Researcher: The target is an ArsR family transcriptional regulator from Gammaproteobacteria, possibly just one domain of it. Where does the nanobody sit?

Modeller: On a site made mostly of helices, with some adjoining loops. All structures and changes in binding here are computed, and none is confirmed by measurement.

Researcher: The target sequence is MVATTHSLTDETNSVNREAVIQLLKAMANEHRLSILCSLRDGEVAVSELSRTLPLSQSALSQHLAWLRGQKLVTTRRQAQCIYYRLCDDKVSRIIQLLNQLYCEPEHGDASA

The starting nanobody is EVQLVESGGGLVQAGGSLRLSCVASGITLSRFYLAWYRQPPGNERDWVATISRSSTNYADSVKGRFTVSRDNAKNTLYLQMNSLEPEDTATYYCWDNFGGIWGQGTLVTVSS

Predicted complex (target, then binder):
């Protein structure tokens, strides 16, 4: 049994809360949410994101830099191409939950 | 049971026009990024147009000929296709970026 559970739990809760806040802040922008959604099924070349998203290249670059800085996305280089991918499955799982909450029929209790 | 259903495809002479519709059920079409893609016979699915809350973007091959729009009251995404060319022959799909879902497609055939 860890005798310092109280102090570690307090510090762990503060770190976890900060990470949650940063994730929510990143997703609370139409353009960043759309970028993250585009990456849910695998990596995408930055040239493809630039071509298909209705953003200027400078705006896209700024959003991607922010997402990289928050450790939500990472890059891979192959020859002259840069590919973006989600760092882990937290974002995709949240997008899936949001789809379930907003895209599923409302649970109606007919007993009322 | 989220579904996107495209309609409005058919056979048209080169130079003609068609208007495609994509109606969503079980989901309110996102005010985020919605898109049209097309798949020519024997080829991969290719991006056509994207619409966001404030902006649109088009593939170079359709720019000036195609217009994407939406009617939020009807939960419907549209693609107006003018000056159609035989190269536009394809199955056209709508895509909801946030939902991660595709429609079933509507075939457009442009005869020379």
């Amino acid at each position: 049994m860890v005798a310092t559970t109280h102090s570690l739990t307090d510090e762990t809760n503060s770190v976890n809360r900060e990470a949650v806040i940063q994730l929510l802040k990143a997703m609370a922008n139409e353009h960043r949410l759309s970028i993250l959604c585009s990456l849910r099924d695998g990596e995408v070349a930055v040239s493809e994101l630039s071509r298909t998203l209705p953003l200027s290249q400078s705006a896209l670059s700024q959003h991607l830099a922010w997402l990289r800085g928050q450790k939500l996305v990472t890059t891979r280089r192959q020859a002259q191409c840069i590919y973006y991918r989600l760092c882990d499955d937290k974002v995709s799982r949240i997008i899936q939950l949001l789809n379930q909450l907003y895209c599923e029929p409302e649970h109606g209790d007919a007993s009322a | 049971e989220v579904q996107l259903v495209e309609s409005g495809g058919g056979l048209v002479q080169a130079g003609g026009s068609l208007r495609l519709s994509c109606v969503a059920s079980g989901i309110t079409l996102s005010r985020f990024y919605l898109a049209w893609y097309r798949q020519p016979p024997g080829n991969e699915r290719d991006w056509v147009a994207t619409i966001s809350r404030s902006s649109t973007n088009y593939a170079d091959s359709v720019k000036g000929r195609f217009t994407v729009s939406r009617d939020n009251a009807k939960n419907t995404l549209y693609l107006q296709m003018n000056s159609l060319e035989p190269e536009d022959t394809a199955t056209y799909y709508c895509w909801d970026n946030f939902g991660g879902i595709w429609g079933q497609g509507t075939l457009v055939t442009v005869s020379s």

Numbering is sequential along each chain, with no antibody scheme. Each design modifies the incumbent, the best so far. What does S55D+N57R do in CDR2?

Modeller: Binder S55 grazes target P54, while N57 rests on that proline and hydrogen-bonds to the target's R51 backbone. The design scores above the start and becomes the incumbent. D55 leans on P54, and R57 bonds to the backbone of target S50, L53 and L55. Arginine's reach and multiple donors probably suit this loop, though either replacement could contribute.

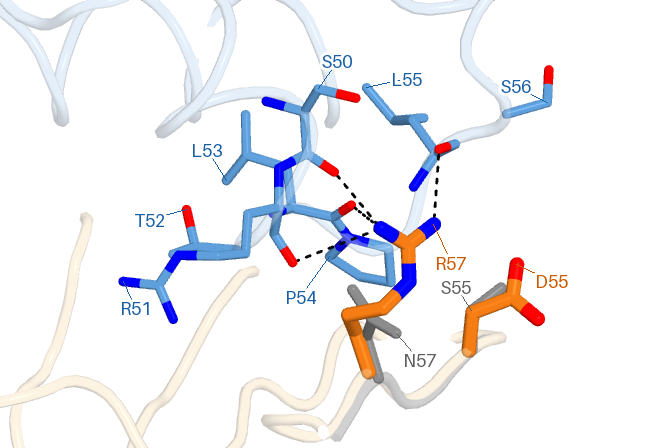
S55D and N57R beside target S50 to S56, with old side chains gray, new ones orange and target residues blue. Only one of the repeated predictions is pictured each time, with dashes for its possible hydrogen bonds; the discussion ignores those that don't recur across predictions.

Researcher: And N97Q in CDR3?

Modeller: Binder N97 lies against target S34 and hydrogen-bonds to its backbone and to S38, while its own backbone bonds to target R40. Computed binding goes down sharply. Glutamine still bonds to all three residues and touches target C37, but loses the S34 backbone bond. Its extra carbon may be too much for the space.

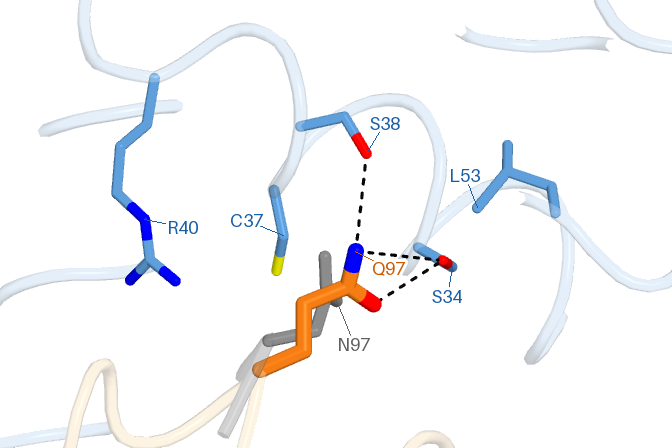
N97Q with target S34, C37, S38 and R40.

Researcher: What about I27Y+N97I?

Modeller: Binder I27, in CDR1, touches target C103, and N97 holds those bonds to the helix. This scores far below the incumbent. The complex cannot be placed reliably, so there are no new contacts to read and no way to divide the blame.

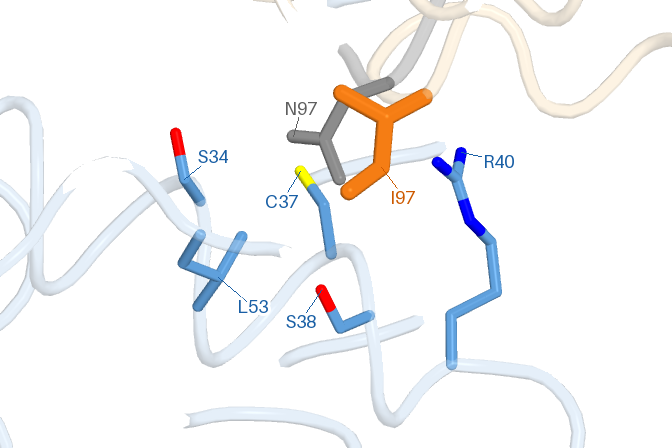
N97I with target S34, C37, S38, R40 and L53.

Researcher: And N97I alone?

Modeller: It removes the amide that bonds to target S34 and S38. Computed binding again goes down steeply, with no dependable placement. This replacement suffices for a large loss, presumably because a branched hydrocarbon cannot supply those bonds.

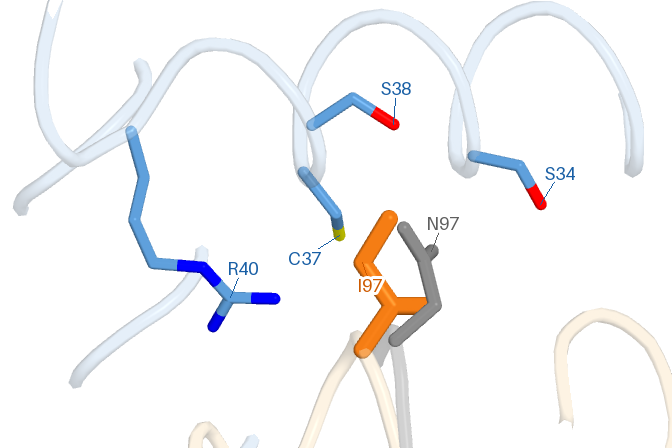
N97I laid onto the earlier pose, with target S34, C37, S38 and R40.

Researcher: How does N97R fare?

Modeller: It replaces the same serine-bonding amide with a long, charged side chain. The design scores far below the incumbent, and its position is uncertain. Arginine can donate hydrogen bonds, so size or geometry probably matters as well.

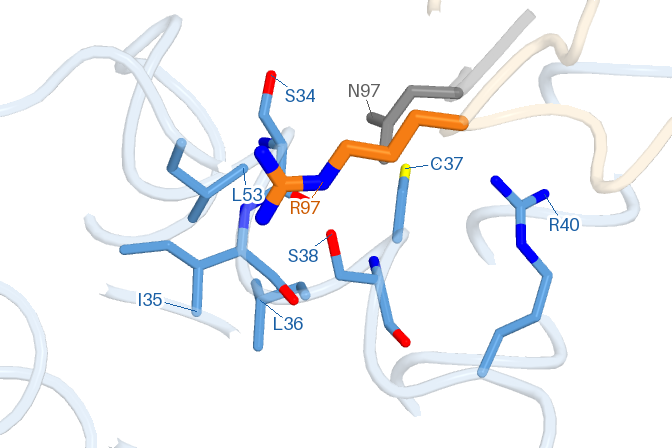
N97R laid onto the earlier pose, with target S34 to S38, R40 and L53.

Researcher: What happens with F32E+S52K?

Modeller: Binder F32, in CDR1, rests against target E30, and binder S52, in CDR2, skims target E30 and P54. Computed binding goes down heavily, and no trustworthy arrangement emerges. Swapping a ring for an acid beside E30 could cause repulsion, but the lysine may also be responsible.

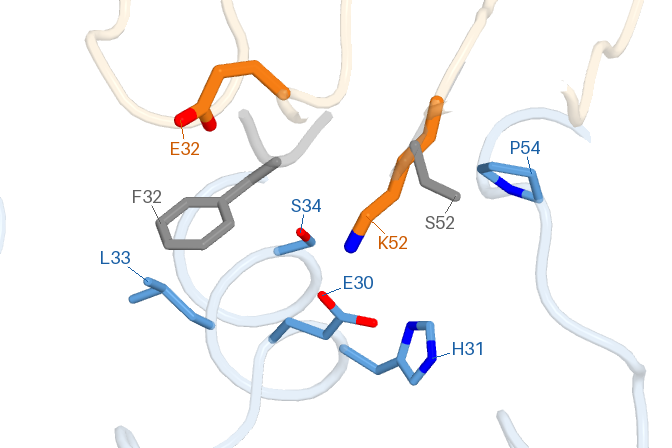
F32E and S52K with target E30, H31, L33, S34 and P54.

Researcher: And A59S+G99F?

Modeller: Binder A59, in CDR2, has no lasting target contact, and G99, in CDR3, only brushes target R40, N99 and C103. Computed binding goes up, and both replacements enter the incumbent. F99 settles against target N99, Y102 and C103, while binder F98 loses touch with C103 and binder G26 gains a backbone bond to target E104. S59 stays clear of the target, so the ring covering this helix end is the likelier cause.

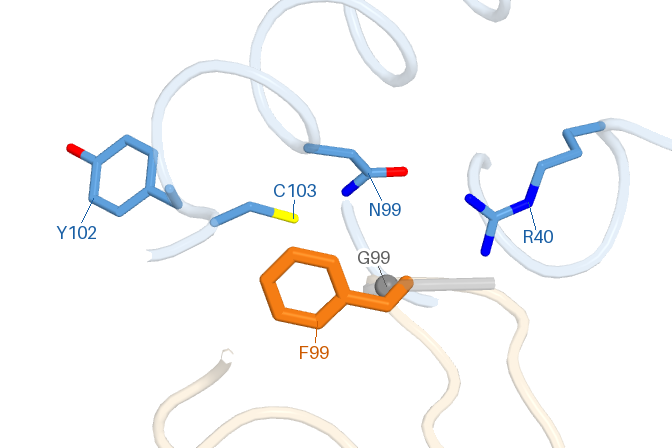
G99F with target R40, N99, Y102 and C103.

Researcher: What does R57N+F99G do?

Modeller: It reverts the arginine that bonds to the target's loop backbone and the ring that lies by target Y102. The design scores far below the incumbent. N57 returns to the target's R51 backbone, G99 makes only glancing contact, and the bond to target E104 disappears. Binder D55 and S59 remain, so the earlier gains probably depend on R57, F99 or both.

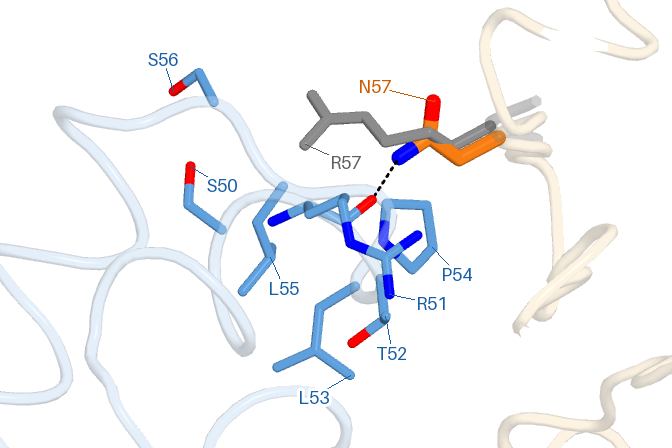
R57N with target S50 to S56.

Researcher: How about Y33E+F98W?

Modeller: Binder Y33, in CDR1, hydrogen-bonds to target H31 and also touches target E30, S34, L53 and P54. Binder F98 nestles against target L33, L98 and N99, with backbone bonds to R40 and N99. Computed binding goes down a long way, leaving no credible placement. Glutamate may cover too little surface, or tryptophan may be too bulky.

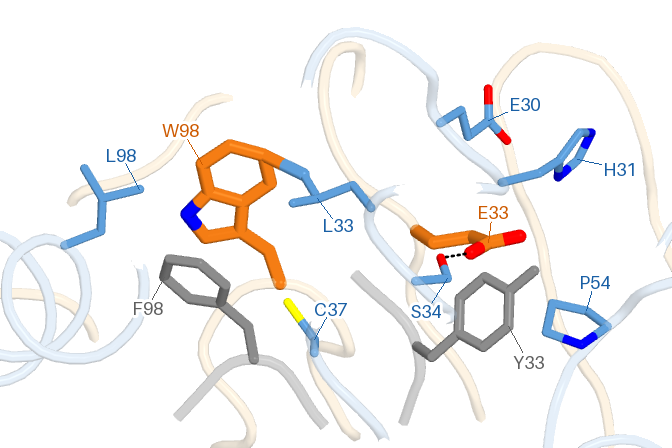
Y33E and F98W with target E30, H31, L33, S34, C37, P54 and L98.

Researcher: And R57I+N97I?

Modeller: Binder R57 bonds to the target's loop backbone, and N97 to target S34 and S38. The pair scores far below the incumbent. I57 touches target T52, L53 and P54, and I97 touches C37 and S38, but the side-chain hydrogen bonds are gone. N97I alone already gives a large loss, so the cost of R57I is unclear.

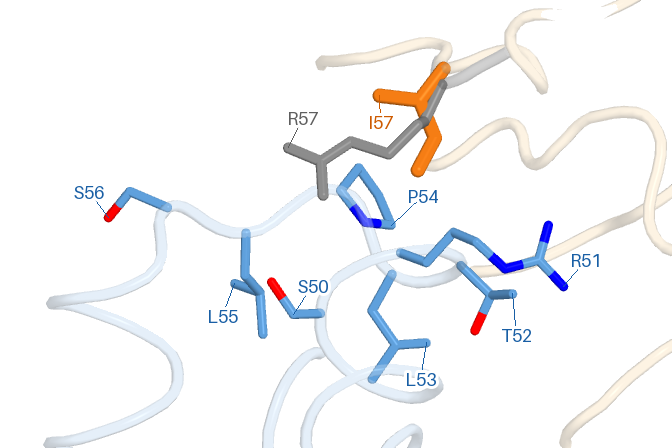
R57I with target S50 to S56.

Researcher: What about R31K+F99H?

Modeller: Binder R31, in CDR1, just reaches target E30, and F99 covers target N99, Y102 and C103. Computed binding goes down. K31 makes no persistent contact, H99 keeps only N99, and the bonds to the target's E104 and S34 backbone are lost. The smaller, more polar ring plausibly covers that patch less well, though its effect is not isolated.

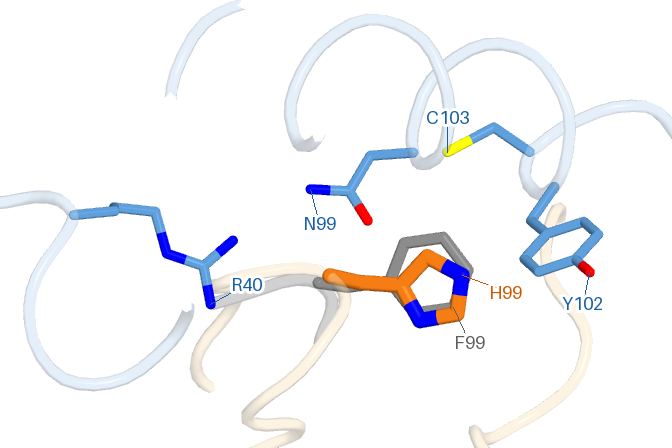
F99H with target R40, N99, Y102 and C103.

Researcher: And R31L?

Modeller: Binder R31 has only that faint contact with target E30. The design scores above the incumbent and takes its place. L31 has no regular contact with the target, so the contacts do not explain the gain.

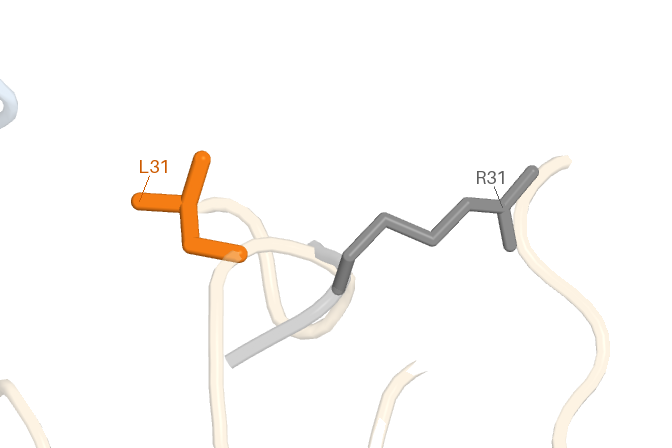
R31L, with no target residue near enough to draw.

Researcher: What comes of L31R+L34M?

Modeller: Neither of these CDR1 leucines consistently meets the target. Computed binding goes down. R31 grazes target E30 again, M34 stays out of contact, and binder R53 no longer rests on E30. This fits the preference for leucine at binder position 31, but methionine may contribute.

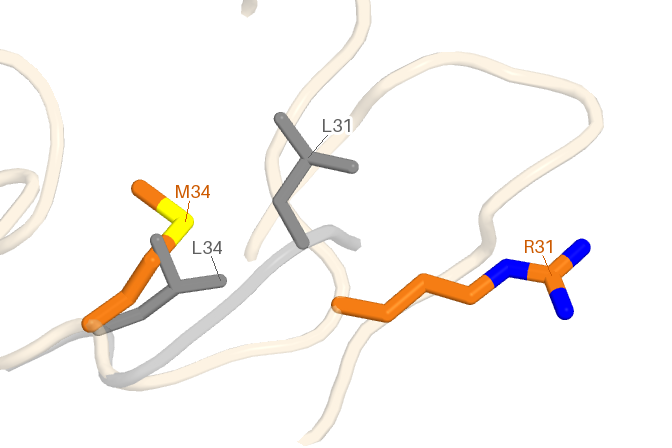
L31R and L34M, with no target residue near enough to draw.

Researcher: And S52H+T56V in CDR2?

Modeller: Binder S52 skims target E30 and P54, and T56 skims P54. The design scores about level with the incumbent, which stays. H52 hydrogen-bonds to target E30 and lies against E30 and H31, while V56 has no lasting contact. Binder R53 loses its contact with E30, so one interaction may simply replace another.

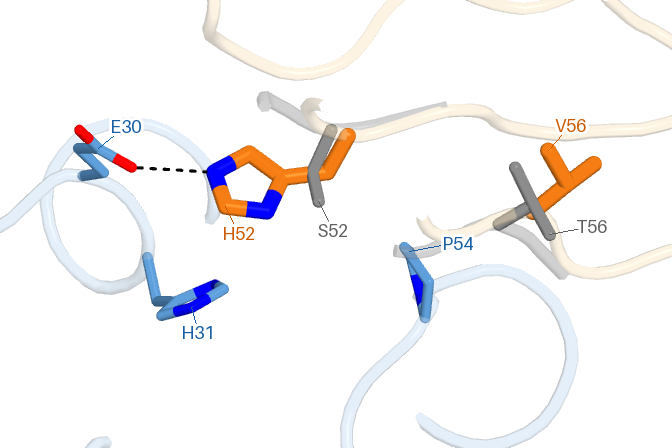
S52H and T56V with target E30, H31 and P54.

Researcher: How does N97Q do on the present incumbent?

Modeller: Binder N97 still bonds to target S34, S38 and R40. Computed binding goes down sharply once more. This time glutamine keeps all those bonds, including the one to the S34 backbone, and touches target C37, while binder R53 slips off target E30. A missing hydrogen bond therefore cannot explain both glutamine results; strain from the longer side chain might.

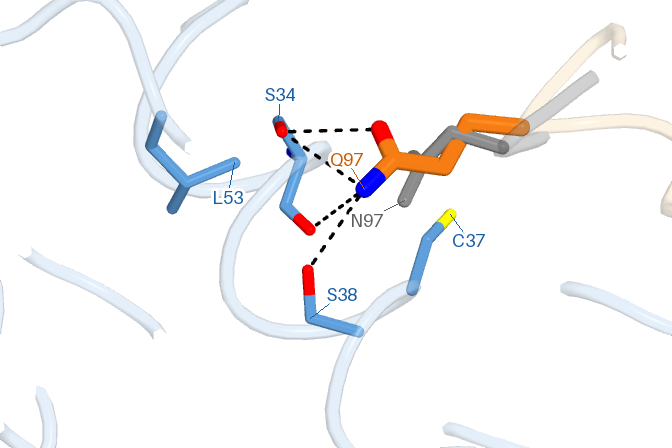
N97Q with target S34, C37, S38 and L53.

Researcher: What about G100N in CDR3?

Modeller: Binder G100 only brushes target R40. Computed binding is essentially unchanged, and the incumbent stands. N100 rests on R40 and hydrogen-bonds to target D41, while binder R57 loses its bond to target S50 and gains contact with T52. These shifts may cancel, or an exposed bond may offer little over bonding to water.

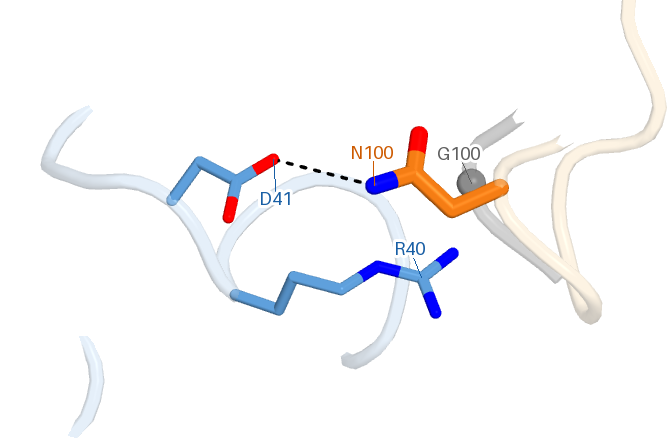
G100N with target R40 and D41.

Researcher: And F99Y?

Modeller: Binder F99 lies against target N99, Y102 and C103. The design scores below the incumbent. Tyrosine keeps N99 and C103 but loses Y102, and binder R53 loses contact with target E30. The hydroxyl may displace the ring, which suggests that being aromatic is not enough here.

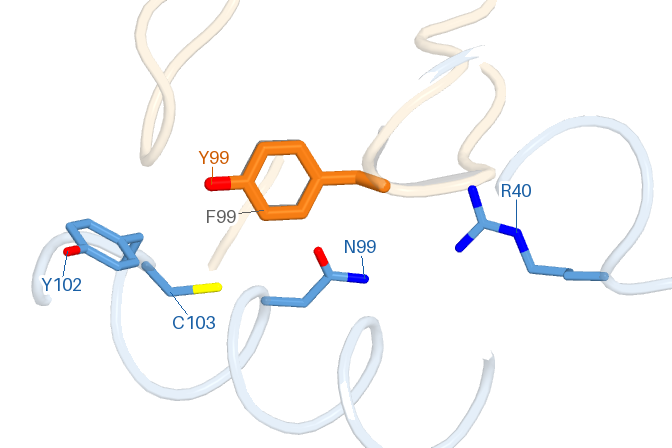
F99Y with target R40, N99, Y102 and C103.

Researcher: What does Y33R+D55Y do?

Modeller: Binder Y33 bonds to target H31 and spans target S34, L53 and P54, while D55 now only grazes P54. Computed binding goes down greatly, and the complex has no reliable geometry. Losing the ring between helix and loop is a likely cause, but Y33 is never replaced alone.

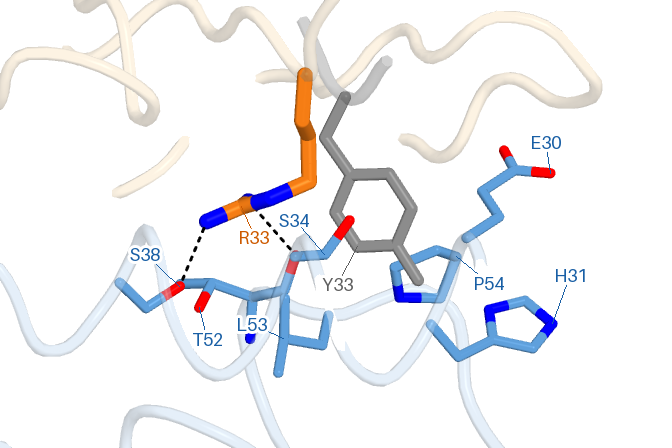
Y33R with target E30, H31, S34, S38 and T52 to P54.

Researcher: And G26V+D55E?

Modeller: Binder G26, in CDR1, lightly touches target Y102, C103 and E104, and D55 lightly touches P54. This scores about the same as the incumbent and is not kept. V26 also grazes target P105, and E55 remains marginal, so both probably sit too peripherally to matter much.

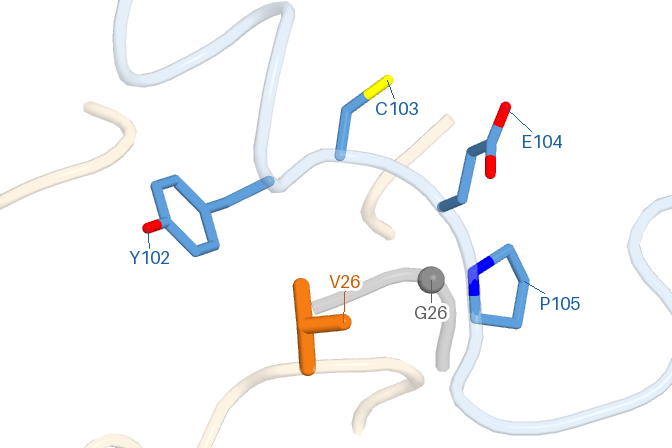
G26V with target Y102 to P105, the old binder laid onto the new pose.

Researcher: Which design is best overall?

Modeller: The one carrying R31L+S55D+N57R+A59S+G99F. It scores far above the start, with a moderately confident predicted interface. Its sequence is EVQLVESGGGLVQAGGSLRLSCVASGITLSLFYLAWYRQPPGNERDWVATISRSDTRYSDSVKGRFTVSRDNAKNTLYLQMNSLEPEDTATYYCWDNFFGIWGQGTLVTVSS

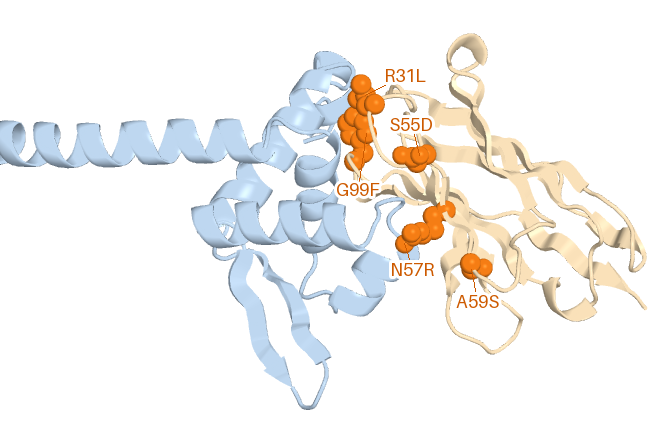
The final complex, with the target pale blue, the binder pale orange and side chains that differ from the start as orange spheres.

Researcher: What does this target want from a binder?

Modeller: The predictions favor a compact amide at binder position 97, bonding to target S34 and S38, and phenylalanine at 99, covering target N99, Y102 and C103. They also favor leucine over arginine at 31, for reasons the contacts leave open.

With evidence only from paired replacements, they favor arginine at binder position 57 for the target's loop backbone, and keeping the binder's aromatic residues: F32 by target L33, Y33 between target H31 and P54, and F98 against target L33 and L98. Binder D46, W47 and T50 also meet target R51 or T52, but are untested.

The predictions argue against longer or greasy side chains at binder position 97, more polar rings at 99 and, tentatively, charges at 32 or 33. Extra hydrogen bonds at the rim, from 52 or 100, bring no clear computed gain.